# Substitutions in a nanobody against YoeB

The target was the putative mRNA interferase YoeB.

Target sequence: MKVIFSEKAWKEYTLFQNNNDLRQLKKINKLITEIQRNGFSKGEGNPEPLKYQYSGCWSRRIDLENRLIYKLDDNQNLLILRCKGHYEEK

Starting nanobody sequence: QLQLVESGGGLVQAGGSLRLSCTASGSTDFMGWFRQGPGKEREFVASIFVSLGLTYYVDSVKGRFTISRDNAKNTLYLQMNSLKSEDTAVYYCAATPLDTDDFRWHWGKGTRVTVSS

Predicted complex (target, then binder):
């Protein structure tokens, strides 16, 4: 399973790198590795399926302020949509 | 404790190339290169997330430097092309240990790169 970052998710990831936020970076990388190994619903960070405009996406907790938002894309790749801040279901 | 040993530094003319190497004594999560020029603070150059191969570069080296890793040898490389006098620095290998709560960069002793005009 390939891992693909959206443009927004990659910008968020590089913000953590620019700030040397190793805690968040290591957690993000661990969560991604767990998703690849164990699938979308098992592992750390309270995996949760999302609803409304994010239907088909999943969320995992990175820390108090940040969530990893991800989905399976049309080519069966793991697409990372967000990795900084909270989402809002509408 | 994670140990890091750099090599490959030296004197090179502007426009030239060098390849730095760094061998880690144990499993790593992130590896990277930092540098410290004369009278300057240590600055980030490039990093790699080992398991996914995701790379990131500071803007000043993009297109000129390439970070890579040989997983079998646990060795990190920095290929530096089109070198400029501004690239003169001591280059430090850095890494974080795998599967620990150690969120600090661990450092090598550094290798000196001098770019002459």

Every structure and every effect on binding described here came from computation, not from experiment.

## Asp29Phe and Phe30Leu

Computed against the starting nanobody, which served as the first template, Asp29Phe with Phe30Leu was strongly negative for binding. In the template, binder Asp29 lay against target Lys26, while binder Phe30 covered target Leu25, Lys26 and Asn29, all in a helix. The mutant could not be placed reliably on the target, so the loss of the charge could not be separated from the loss of the ring at position 30.

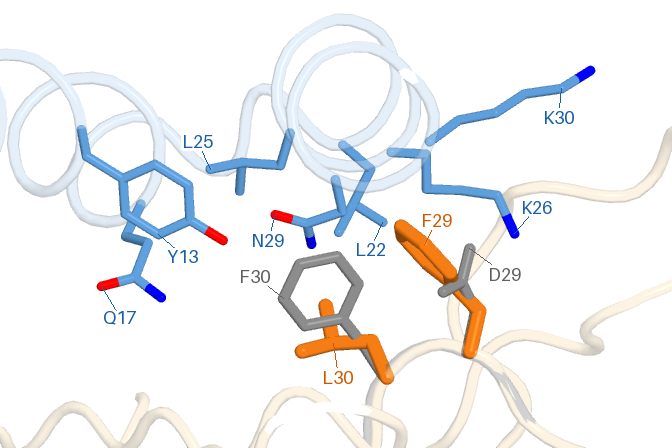
Asp29Phe and Phe30Leu overlaid on the template's pose, with old side chains in gray, new ones in orange and target residues, including Leu25, Lys26 and Asn29, in blue. In every panel, a dashed line is a polar contact in that particular model; the text counts only contacts that most of the models share.

## Phe49His

In comparison to the template, the binder carrying Phe49His showed a predicted loss of affinity. Binder Phe49 had rested on target Asn29. Histidine kept a flat ring while making it more polar, but its contacts were too uncertain to explain the loss.

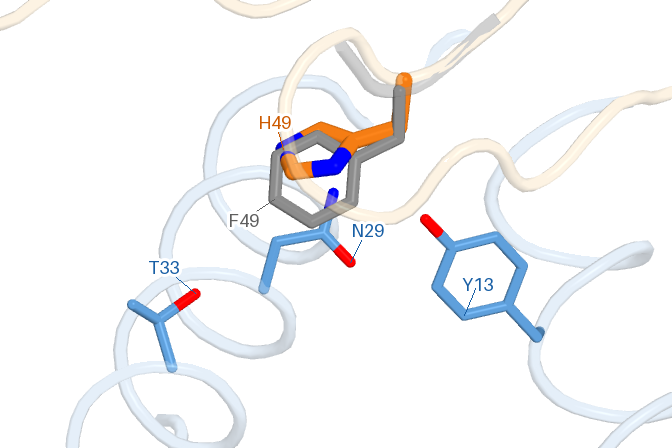
Phe49His with target Tyr13, Asn29 and Thr33.

## Leu54Tyr

With Leu54Tyr, modelled binding deteriorated sharply. Binder Leu54 had made a hydrophobic contact with Phe5, on a strand of the target. No dependable binding mode emerged for the mutant, possibly because the longer, rigid tyrosine did not fit the space that leucine had filled.

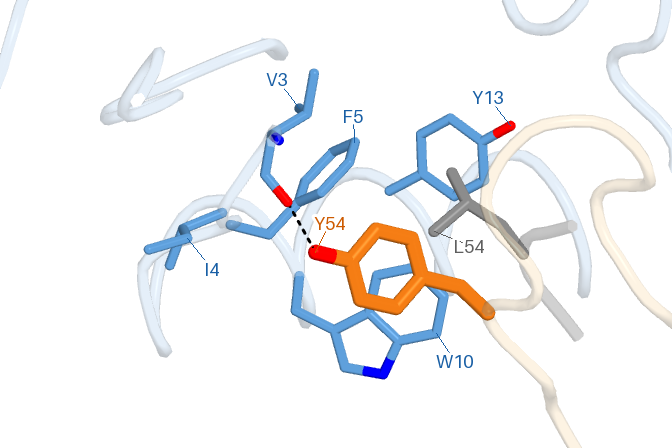
Leu54Tyr with target Val3, Phe5, Trp10 and Tyr13.

## Thr96Glu

For Thr96Glu, the predicted outcome was a loss of affinity. Binder Thr96 had touched target Leu22, and the mutant's position on the target was uncertain. A carboxylate is costly to remove from water, which may have made glutamate a poor neighbour for that leucine.

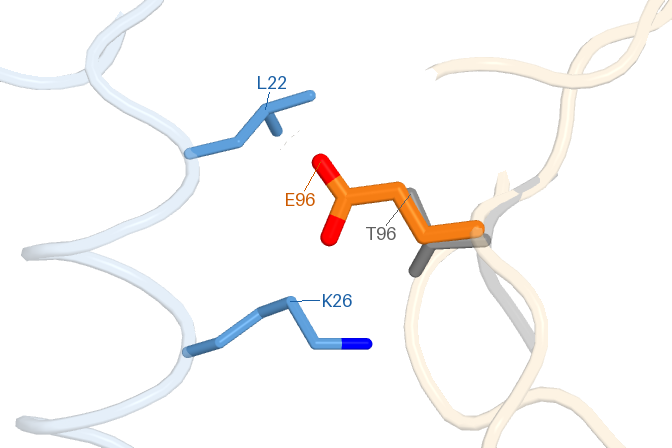
Thr96Glu overlaid on the template's pose, with target Leu22 and Lys26.

## Phe103Ala

The Phe103Ala mutant showed better predicted binding and became the template. The binder's phenylalanine had leaned on target Arg23 and Lys26, whereas alanine sat against Leu22 and Arg23. Trimming the ring to a methyl group may have let this binder loop settle more comfortably against the helix.

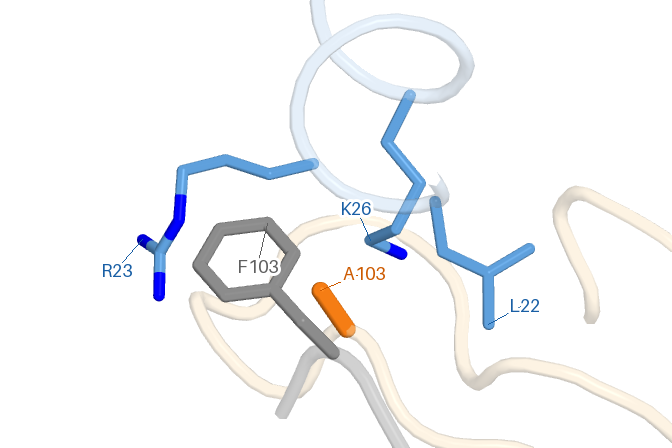
Phe103Ala with target Leu22, Arg23 and Lys26.

## Phe49Ser and Thr96Gln

Together, Phe49Ser and Thr96Gln were expected to weaken the complex greatly. The pair removed the binder's ring from beside target Asn29 and put a longer polar side chain where threonine had met target Leu22. With no trustworthy structure for the mutant, neither substitution could be singled out.

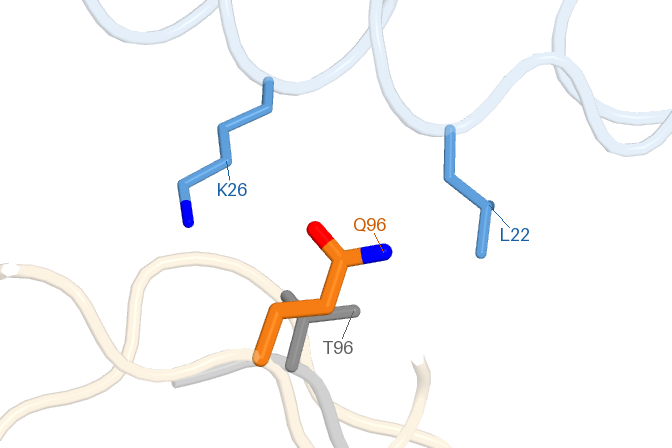
Thr96Gln with target Leu22 and Lys26.

## Thr96Val

Computed against the template, Thr96Val was positive for binding, and it was carried forward with Phe103Ala. Threonine had contacted target Leu22, but valine lay against target Lys26. Elsewhere, binder Asp29 gained packing and a hydrogen bond with target Asn29, and binder Phe30 reached target Tyr13. Valine has nearly the shape of threonine, with a methyl in place of the hydroxyl, so it probably suited the hydrocarbon stem of the lysine.

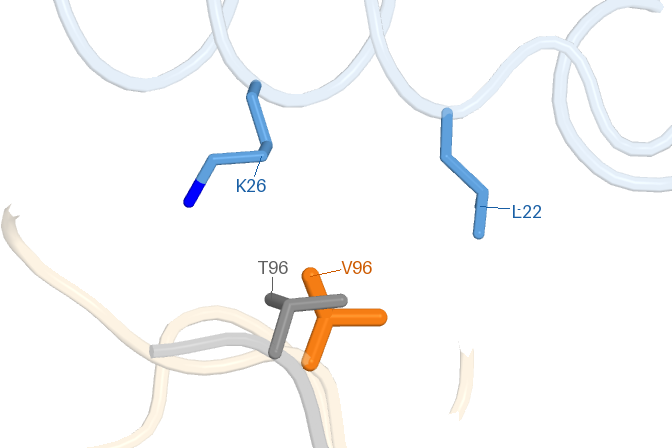
Thr96Val with target Leu22 and Lys26.

## Phe30Leu and Val96Glu

Relative to the template, the binder carrying Phe30Leu and Val96Glu showed a large loss of computed affinity. Binder Phe30 had spanned target Tyr13, Leu25 and Asn29, and binder Val96 had met target Lys26. The mutant's contacts could not be established. Glutamate at position 96 had already been unfavourable alone, so it probably contributed, while the share of Phe30Leu remained unknown.

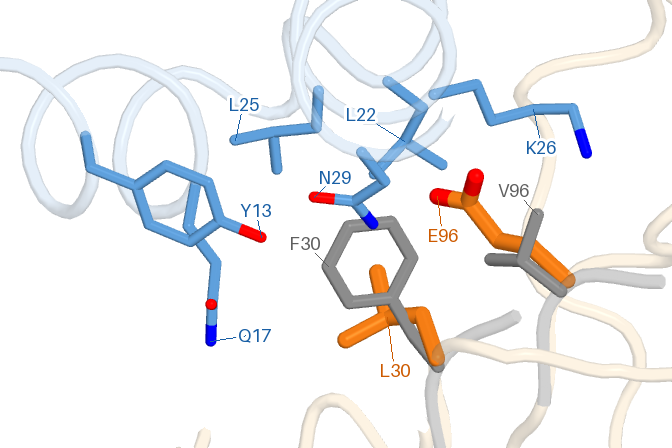
Phe30Leu and Val96Glu overlaid on the template's pose, with target Tyr13, Leu22, Leu25, Lys26 and Asn29.

## Phe49Thr and Ser51Asn

With Phe49Thr and Ser51Asn, predicted binding improved, and both substitutions joined the template. Binder Thr49 only grazed target Tyr13 and Asn29, and binder Asn51, like the serine before it, hardly reached target Thr33.

Their neighbours changed more. Binder Asp29 gained packing against target Lys26, binder Phe30 exchanged target Tyr13 for Leu22, and binder Leu52 exchanged target Val3 for Asn29. The benefit may therefore have come from a resettling of the interface, although it could not be assigned to either substitution alone.

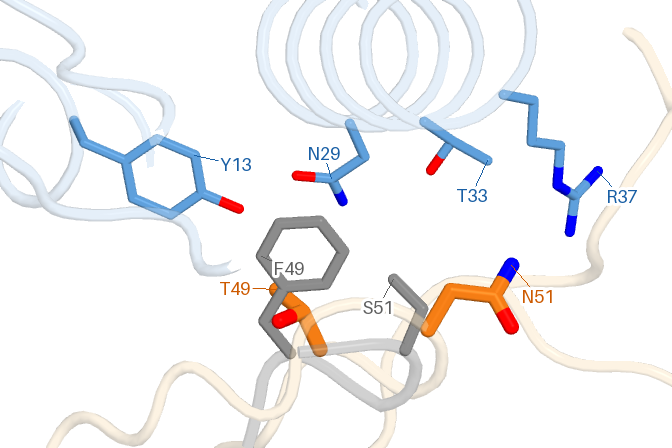
Phe49Thr and Ser51Asn with target Tyr13, Asn29, Thr33 and Arg37.

## Asp29Phe and Asn51Gly

For Asp29Phe with Asn51Gly, the prediction was a large loss of affinity. Binder Asp29 had formed a salt bridge with target Lys26 and a hydrogen bond with target Asn29. Phenylalanine covered both residues and target Leu25, but could make neither polar interaction. Binder Gly51 had no lasting contact with the target. The missing carboxylate seemed the likelier cause, though glycine might also have loosened its loop.

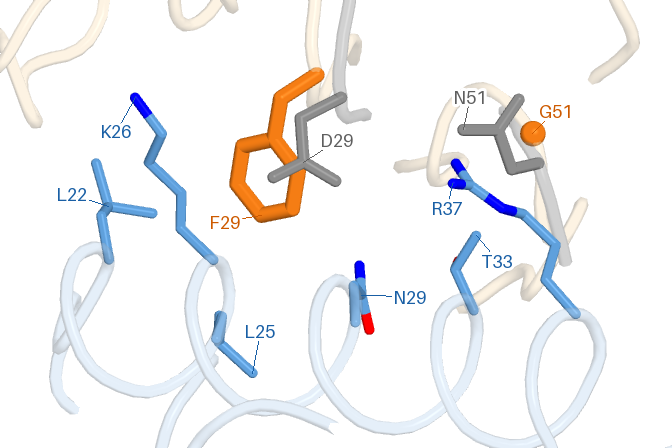
Asp29Phe and Asn51Gly with target Leu25, Lys26, Asn29 and Thr33.

## Tyr56His and Val96Trp

The mutant combining Tyr56His and Val96Trp showed much poorer modelled binding. Binder Tyr56 had lain across target Trp10, Thr14 and Asn18, hydrogen bonding to the last, while binder Val96 had touched target Lys26. Histidine may have been too short, or tryptophan too bulky, but there was no convincing model of the complex to tell these apart.

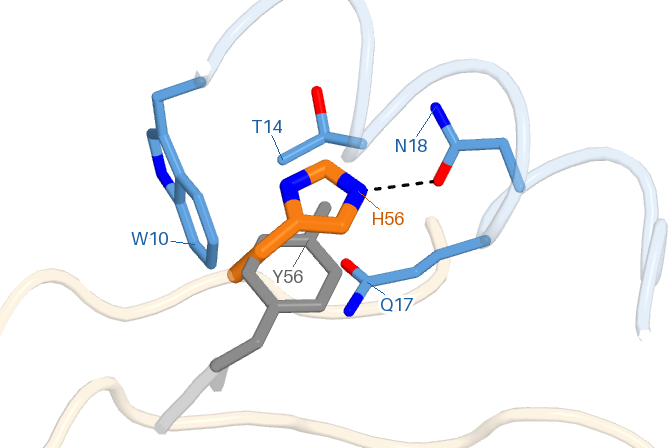
Tyr56His with target Trp10, Thr14, Gln17 and Asn18.

## Leu54Val

Leu54Val was expected to weaken the complex considerably. The binder's leucine had rested on target Phe5 and Trp10, and valine kept both and added Tyr13. However, packing was lost between binder Asp29 and target Lys26, and between binder Tyr56 and target Asn18, while binder Phe30 picked up target Lys26. The shorter side chain may have reached the aromatic patch only by shifting the rest of the binder.

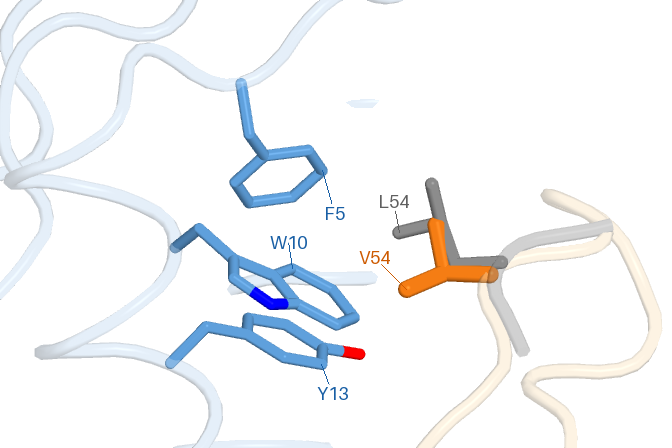
Leu54Val with target Phe5, Trp10 and Tyr13.

## Arg104Glu

Computed against the template, Arg104Glu was essentially flat for binding and was not kept. Either side chain merely brushed target Leu22, which probably explained why reversing the charge mattered so little. Binder Asp29 lost its salt bridge to target Lys26, but binder Thr100 and Asp102 gained backbone hydrogen bonds to that lysine, perhaps in compensation.

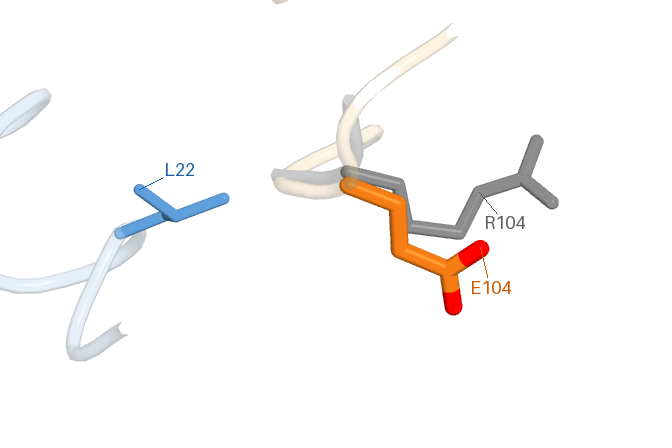
Arg104Glu with target Leu22.

## Thr100Tyr

In comparison to the template, the binder carrying Thr100Tyr showed about the same predicted affinity. Threonine had scarcely met target Lys26, whereas tyrosine lay along both Lys26 and Lys27. Binder Asp99 also gained a backbone hydrogen bond to target Lys26, while binder Asp29 lost its packing there. The added contacts brought no net benefit, and the template kept Thr100.

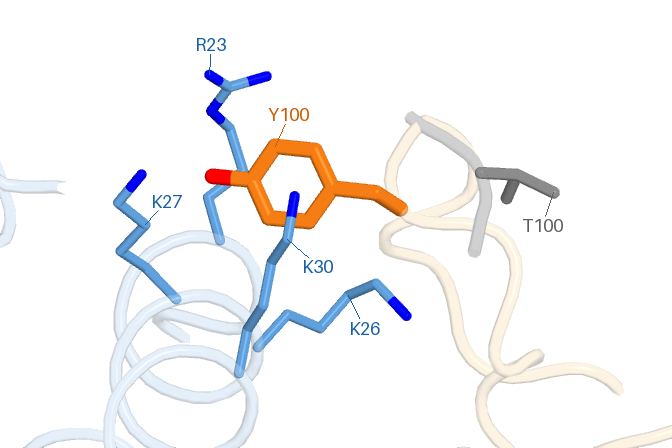
Thr100Tyr with target Arg23, Lys26, Lys27 and Lys30.

## Asp29Phe

With Asp29Phe alone, computed binding deteriorated sharply. The ring again lay over target Leu25, Lys26 and Asn29, in place of the aspartate's salt bridge and hydrogen bond. Binder Val96 moved from target Lys26 to Leu22, and a new hydrogen bond between binder Asn51 and target Thr33 did not make up the difference. This substitution thus caused a large predicted loss without Asn51Gly, suggesting that the site preferred a small polar partner to a broad hydrophobic one.

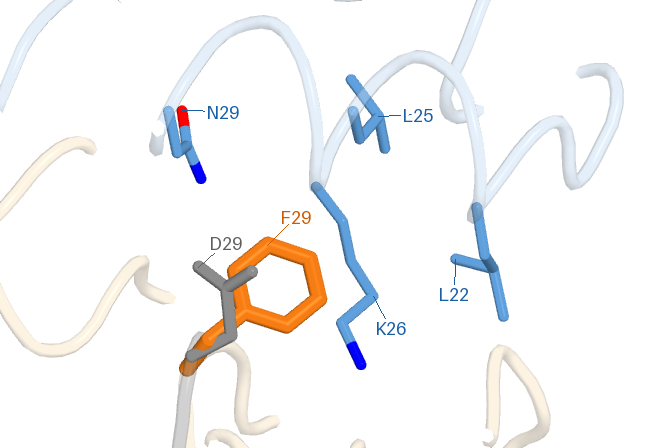
Asp29Phe with target Leu22, Leu25, Lys26 and Asn29.

## Trp105Thr

For Trp105Thr, the predicted outcome was a steep fall in affinity. Binder Trp105 had both covered target Leu22 and hydrogen bonded to Asn20 in a target loop. The mutant had no well-defined placement, and threonine was presumably too small to do both jobs.

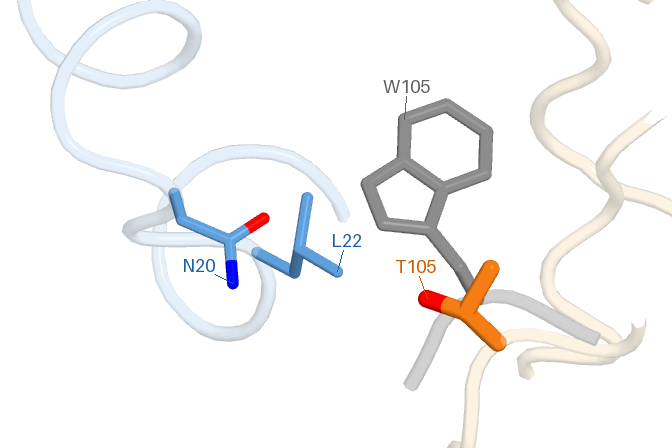
Trp105Thr overlaid on the template's pose, with target Asn20 and Leu22.

## Leu54Lys

The Leu54Lys mutant showed poorer predicted binding. Lysine preserved the contacts with target Phe5 and Trp10 and added a hydrogen bond to the backbone of target Val3. Yet binder Asp29 and Leu52 lost their packing against target Lys26 and Asn29, respectively. The long stem of lysine may have partly imitated leucine, which would explain a milder loss than with valine or tyrosine, while its charge suited the patch less well.

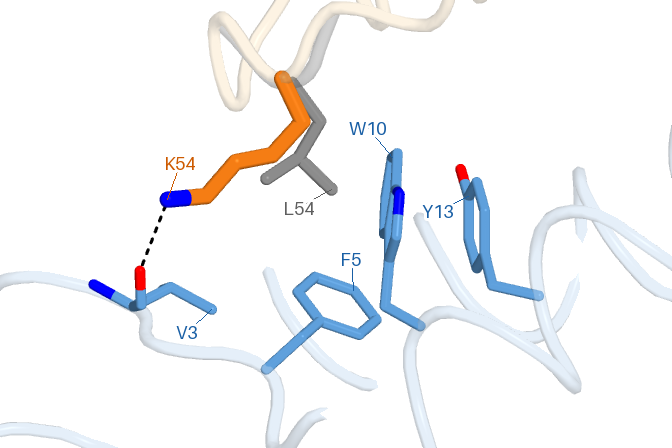
Leu54Lys with target Val3, Phe5, Trp10 and Tyr13.

## Asp102Arg and Trp105Tyr

Asp102Arg with Trp105Tyr was expected to weaken the complex greatly. Binder residue 102 made only a glancing contact with target Lys26 in either form. Binder Tyr105 still met target Leu22 but lacked the tryptophan's hydrogen bond to target Asn20. That missing bond was a plausible cause, although a new positive charge near the target's lysine could also have contributed.

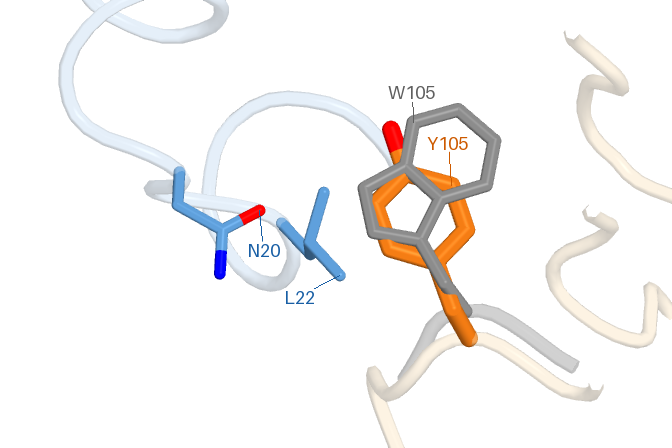
Trp105Tyr with target Asn20 and Leu22.

## Ala103Val

Computed against the template, Ala103Val was negative for binding. Valine retained the alanine's contacts with target Leu22 and Arg23 and added Lys26. Binder Val96 also gained target Leu22, and binder Asp99 made a backbone hydrogen bond to target Lys26, so the contacts alone did not explain the loss. Since phenylalanine had also fared worse than alanine, crowding was a reasonable inference.

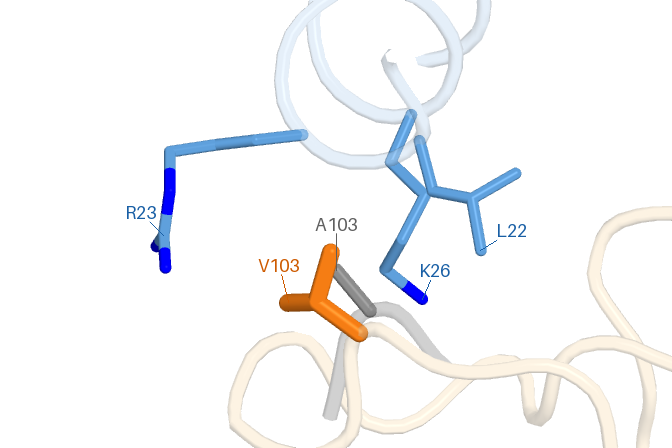
Ala103Val with target Leu22, Arg23 and Lys26.

## The final template

The best design carried Phe49Thr, Ser51Asn, Thr96Val and Phe103Ala. It was predicted to bind far better than the starting nanobody, and its interface was modelled with confidence.

Final sequence: QLQLVESGGGLVQAGGSLRLSCTASGSTDFMGWFRQGPGKEREFVASITVNLGLTYYVDSVKGRFTISRDNAKNTLYLQMNSLKSEDTAVYYCAAVPLDTDDARWHWGKGTRVTVSS

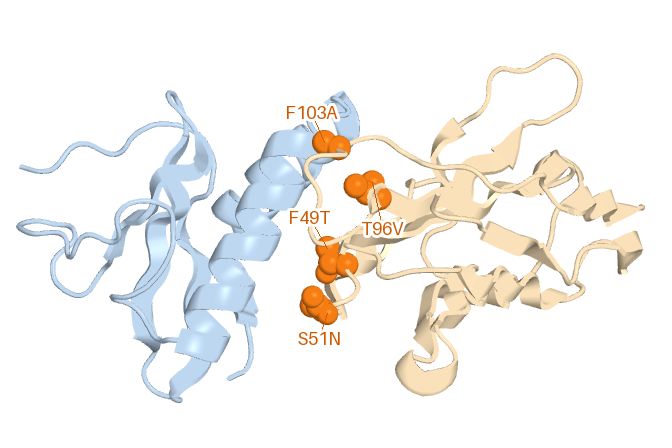
The whole final complex, with the target in pale blue, the binder in pale orange and the side chains that differ from the start as orange spheres.

## What the predictions favoured against YoeB

Along the target helix bearing Leu22 and Lys26, the predictions favoured a polar anchor beside nonpolar side chains. Binder Asp29 paired with target Lys26 and Asn29, and binder Pro97 held the same lysine through a backbone hydrogen bond. Compact valine did best at binder position 96, and small alanine at 103. Binder Trp105 supplied both a broad ring for target Leu22 and a hydrogen bond to target Asn20. Binder Phe30 covered target Leu22 and Leu25, although it was never changed alone.

At the aromatic patch of target Phe5 and Trp10, the predictions favoured a medium-sized aliphatic residue, binder Leu54. Binder Tyr56, also changed only in a pair, met target Trp10, Thr14 and Asn18. Binder Ser47 hydrogen bonded to target Gln17 and binder Leu52 rested on target Asn29 and Ile32, but neither was varied. Binder Thr49 and Asn51 were favoured together despite little direct contact, and positions 100 and 104 tolerated the substitutions tried.

The changes to avoid in the binder, according to the predictions, were phenylalanine at 29, histidine at 49, glutamate at 96, added bulk at 103, and the loss of Leu54 or Trp105. On this surface, suitable size and polarity appeared to matter more than touching additional target residues.